The target is a DUF7344 domain-containing protein from Haloarculaceae.

Target sequence: MTISQTTTTNRDLGDAFDILGSYRRRLVLARASGADEAVPIGRLATELAAAEAEKPETAVTTSERDRNKIRLHHADIPALAAAGLVRYDPQRRLVSAGELPLEGEEWLEMPVVEALEAWNGR

Starting antibody Fv, with the heavy and light chains each numbered sequentially: VH: QVQLLQGGAGLLKPSETLSLTCAVYGGSVRSYLWSWIRQPPGKGLEWIGEINRYGKAYYNPSLESRISISVDTSKNQVFLRVRFVTAADTAVYFCSGVSTKGEDPVPKPIWGQGTMVTVSS VL: DIVMTQSPLSLPVTPGEPASISCRSSQSLLDSDGKSRLVWYLQKPGQAPHLLIYLGSNRFSGVPGRFSGSGSGTDFTLKISRVEVEDVGVYYCMQLMESPATFGQGTKLEIK

All structures and binding effects here are model predictions, and experiments might show something different.

If heavy L33->I/heavy E103->L/light S32->T is introduced, binding is predicted to weaken. Heavy I33 still rests against target E57, and heavy L103 finds a new contact with target G42, but light T32 only grazes target S63, whose backbone the serine hydrogen-bonds. That lost bond may matter, though the edits cannot be judged separately. The starting design remains the baseline.

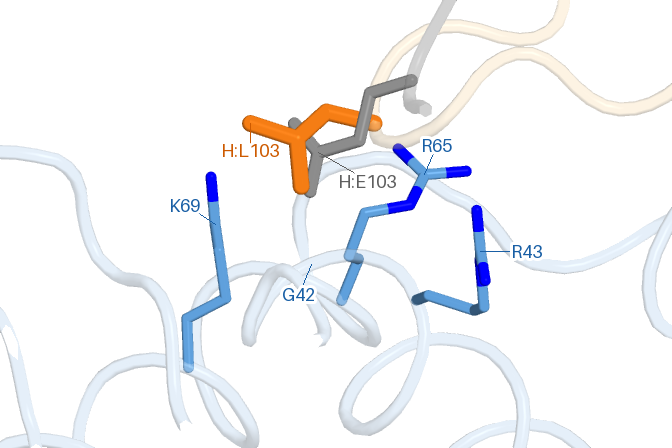
Heavy E103->L near target G42, R43, R65 and K69, with the old side chain gray, the new one orange and target residues blue. Dashes in these pictures mark polar contacts in a single prediction; some don't hold up in repeat predictions, and the text doesn't count them.

Heavy N52->V may render the binder far less potent than the baseline, by prediction. In CDR-H2, the asparagine hydrogen-bonds to target E57. Valine's side chain cannot, and the mutant has no reliable pose, suggesting that this acidic neighbor favors a polar partner.

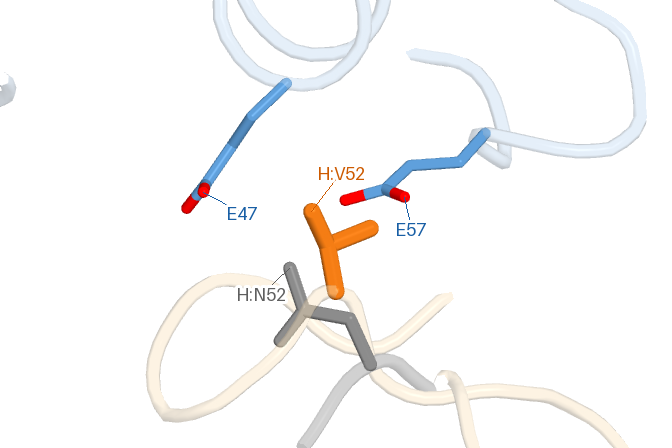
Heavy N52->V with target E47 and E57.

The predicted outcome for heavy E50->S is a large loss. This CDR-H2 glutamate lies against target P56 and T58, hydrogen-bonding to T58 and to the backbone of E57 and T58. Serine is probably too short to hold that loop, and the model cannot place the mutant with confidence.

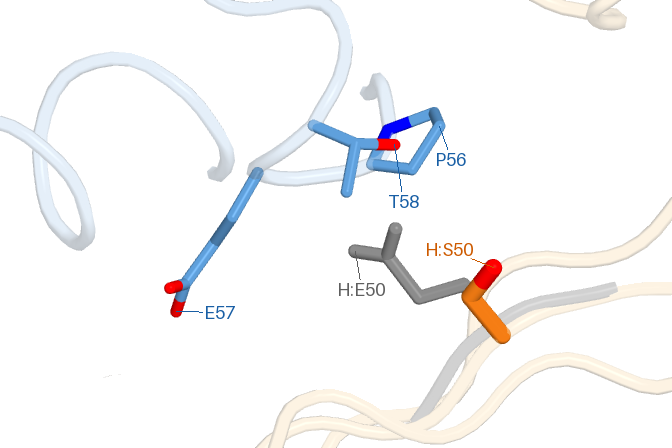
Heavy E50->S, laid onto the earlier design's pose, with target P56, E57 and T58.

Computed affinity after heavy Y54->W is improved. The CDR-H2 tyrosine packs against target R31 and E47. Tryptophan keeps that packing, extends it to target G34 and hydrogen-bonds to E47, so its broader ring plausibly covers this helical surface better. This mutant becomes the baseline.

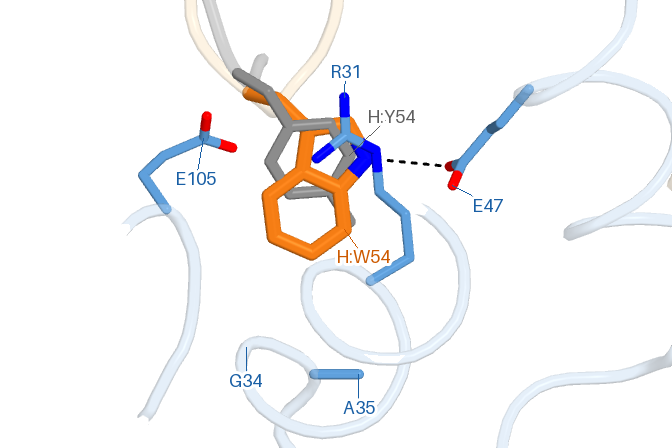
Heavy Y54->W with target R31, G34, A35, E47 and E105.

With light R37->E, binding is expected to improve. The CDR-L1 arginine hydrogen-bonds to the backbone of target T58 and V60. Glutamate instead packs against target T61 and bonds to both the backbone and side chain of T62, while light D31 shifts from target T62 to S63. A carboxylate likely suits the hydrogen-bond donors exposed where this helix begins. The edit is carried forward.

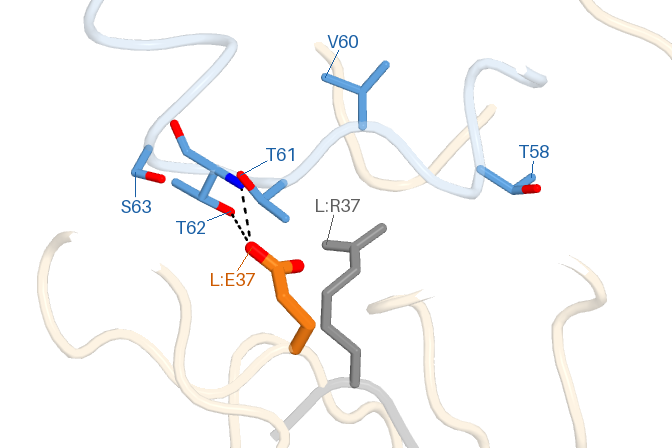
Light R37->E with target T58, V60, T61, T62 and S63.

Heavy G102->R/heavy E103->S/light E37->S is predicted to make the binder far less potent. In the baseline's CDR-H3, the backbone of G102 bonds to target R65, and E103 to the backbone of target G42, while light E37 holds target T62. The mutant has no dependable pose. Crowding by the arginine or the loss of either carboxylate could be responsible, and all these edits are dropped.

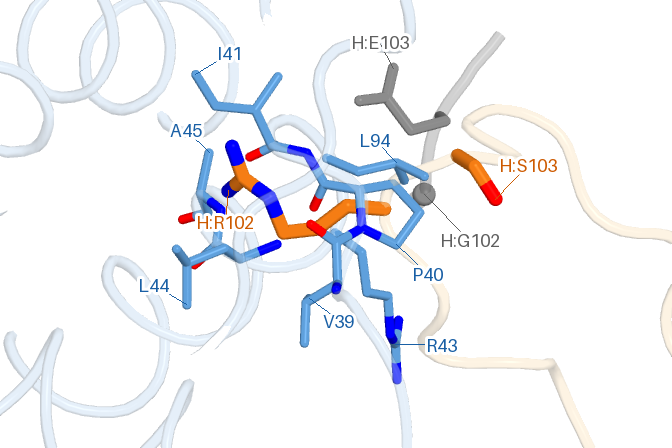
Heavy G102->R/heavy E103->S, laid onto the earlier design's pose, near target V39, P40, I41, R43, L44 and A45.

For heavy W54->F, the modelled outcome is a wash. Both rings pack against target R31 and G34, and the tryptophan's bond to target E47 is already absent in this baseline, so packing seems to be what counts. Elsewhere, heavy R53 gains a bond to the target R31 backbone and light D33 a salt bridge with target R67, while heavy E103 loses its bond to target G42. The baseline keeps tryptophan.

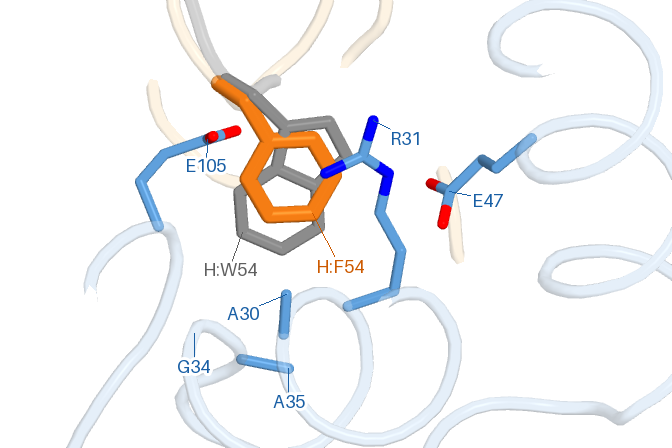
Heavy W54->F with target A30, R31, G34, A35, E47 and E105.

Predicted affinity after heavy Y58->K/light E37->Q/light M97->L is sharply reduced. Heavy Y58, in CDR-H2, lies along target E54, K55 and P56 and bonds to the K55 backbone. Light E37 and the CDR-L3 residue M97 both touch target T61. The mutant disturbs both patches at once and yields no trustworthy pose, so no single edit can be blamed.

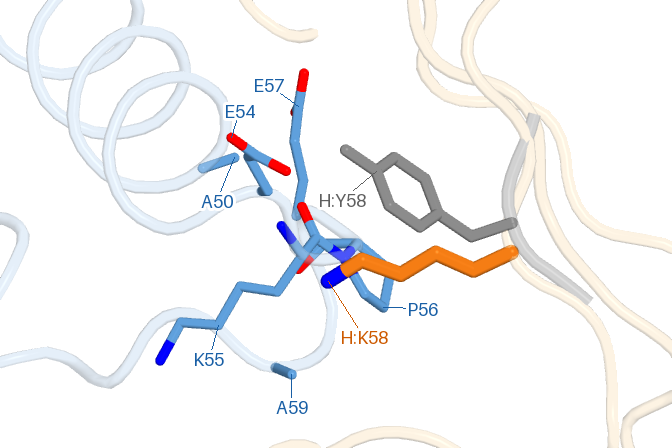
Heavy Y58->K, laid onto the earlier design's pose, with target A50, E54, K55, P56, E57 and A59.

If heavy N52->Q/heavy W54->F/heavy K101->Y is introduced, binding is predicted to improve. Heavy N52 by now only brushes target E57, whereas the longer, still polar glutamine packs against it. Heavy F54 keeps the contacts with target R31 and G34. In CDR-H3, K101 hydrogen-bonds to target T46, T58 and V60, and tyrosine trades these bonds for packing against target G42, R43 and R65, where a neutral ring may suit the arginines.

Since heavy W54->F alone changes little, the gain probably comes from the other edits or from the combination. The whole mutant becomes the baseline.

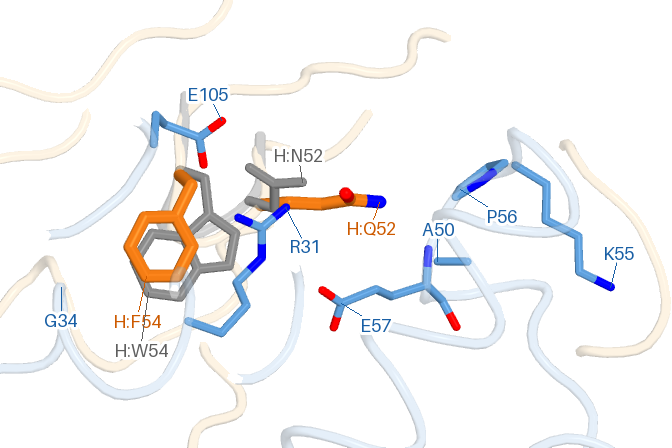
Heavy N52->Q/heavy W54->F with target R31, G34, A50, K55, P56 and E57.

Light S32->N is expected to leave the binder about as potent as the baseline. This CDR-L1 serine hydrogen-bonds to target S63 and R67, while asparagine makes only glancing contact with S63. Light D33 picks up a bond to target S63, which may compensate. The serine stays.

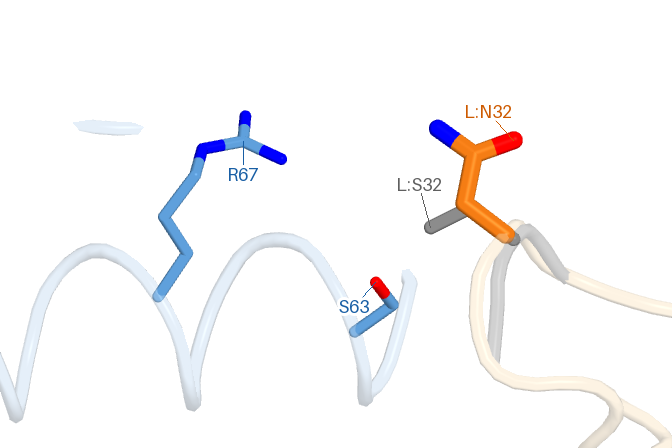
Light S32->N with target S63 and R67.

The computed outcome for heavy E50->Y is a large loss. The glutamate's hydrogen bonds to target E57 and T58 give way to a complex the model cannot confidently assemble. With both a small serine and a bulky tyrosine faring badly, the position appears to need glutamate's particular reach and bonding geometry.

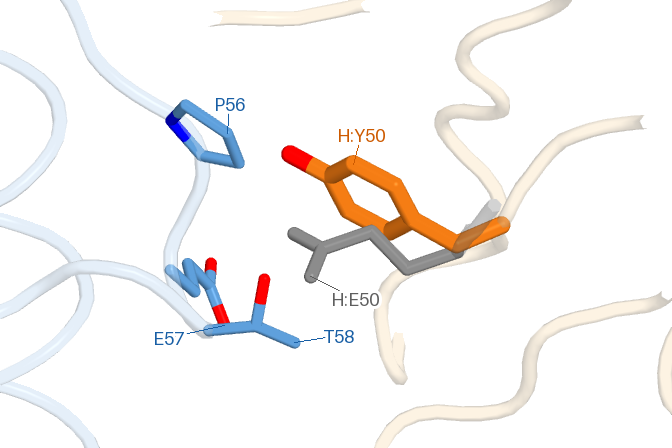
Heavy E50->Y with target P56, E57 and T58.

Modelled affinity after heavy Y58->E is greatly reduced. Glutamate still touches target P56 but loses the tyrosine's packing against target E54 and K55, along with the bond to the K55 backbone. The ring's broad surface is probably what is missing.

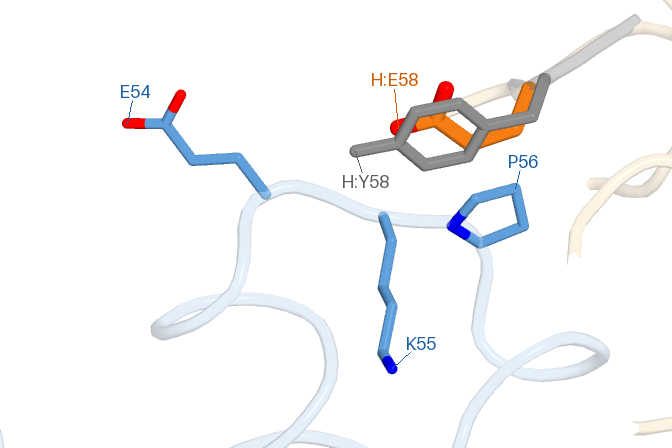
Heavy Y58->E with target E54, K55 and P56.

With heavy F54->M, binding is predicted to stay about the same. Methionine keeps the packing against target R31 and touches target G104 in place of G34. A sizable nonpolar side chain seems sufficient here, even without a ring. The baseline retains phenylalanine.

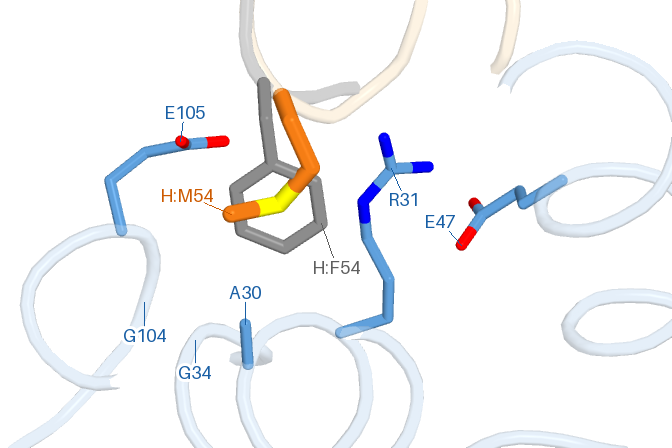
Heavy F54->M with target A30, R31, G34, E47, G104 and E105.

Heavy Y58->R may render the binder far less potent, according to the prediction. No convincing pose replaces the tyrosine's fit along target E54, K55 and P56. Side chains of either charge now fare badly, which points to the loss of the tyrosine itself more than to the sign of the charge.

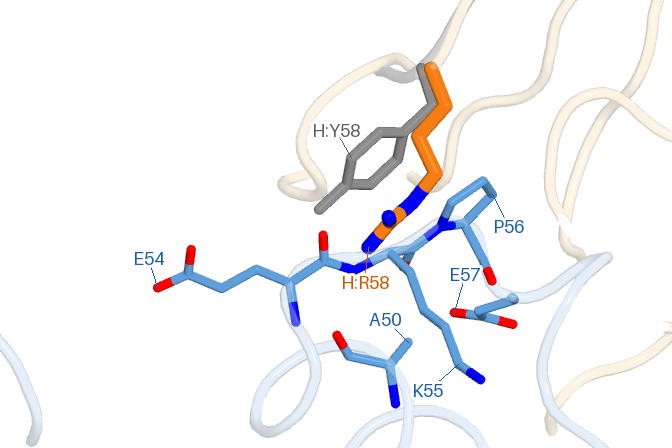
Heavy Y58->R, laid onto the earlier design's pose, with target A50, E54, K55, P56 and E57.

The predicted outcome for light S99->P is a wash. The CDR-L3 serine packs against target P56, and proline keeps that contact while also reaching target A59. The added packing brings no clear benefit, so the baseline stands.

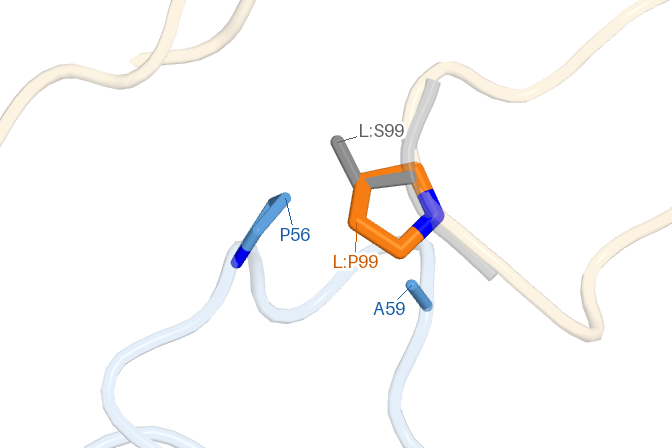
Light S99->P with target P56 and A59.

The best design carries heavy N52->Q/heavy Y54->F/heavy K101->Y/light R37->E. It has a confidently modelled interface and is predicted to bind far better than the starting design.

Final sequence: VH: QVQLLQGGAGLLKPSETLSLTCAVYGGSVRSYLWSWIRQPPGKGLEWIGEIQRFGKAYYNPSLESRISISVDTSKNQVFLRVRFVTAADTAVYFCSGVSTYGEDPVPKPIWGQGTMVTVSS VL: DIVMTQSPLSLPVTPGEPASISCRSSQSLLDSDGKSELVWYLQKPGQAPHLLIYLGSNRFSGVPGRFSGSGSGTDFTLKISRVEVEDVGVYYCMQLMESPATFGQGTKLEIK

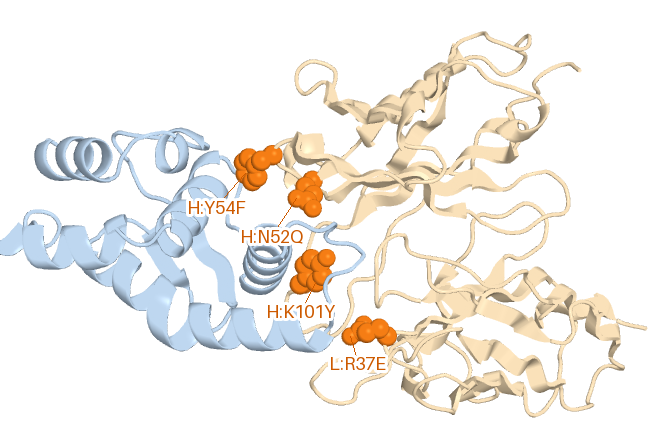
The final complex, with the target pale blue, the binder pale orange and side chains that differ from the start as orange spheres.

The predictions favor a binder that holds the target loop from E54 to T61 with glutamate at heavy 50, for its hydrogen bonds, and tyrosine at heavy 58, for its broad packing. Heavy 52 appears to want a polar amide beside target E57. At the start of the following helix, target T62 favors glutamate over arginine at light 37.

Against target R31, heavy 54 accepts large nonpolar side chains, with tryptophan ahead of tyrosine and phenylalanine and methionine doing about as well. Tyrosine at heavy 101 covers target G42, R43 and R65, though its benefit is seen only alongside other edits. Light 32 tolerates asparagine, and light 99 tolerates proline.

The predictions argue against serine or tyrosine at heavy 50, valine at heavy 52 and charged residues at heavy 58. Edits at heavy 33, 102 and 103 and light 97 appear only in combinations predicted to weaken binding, so their individual effects remain unknown.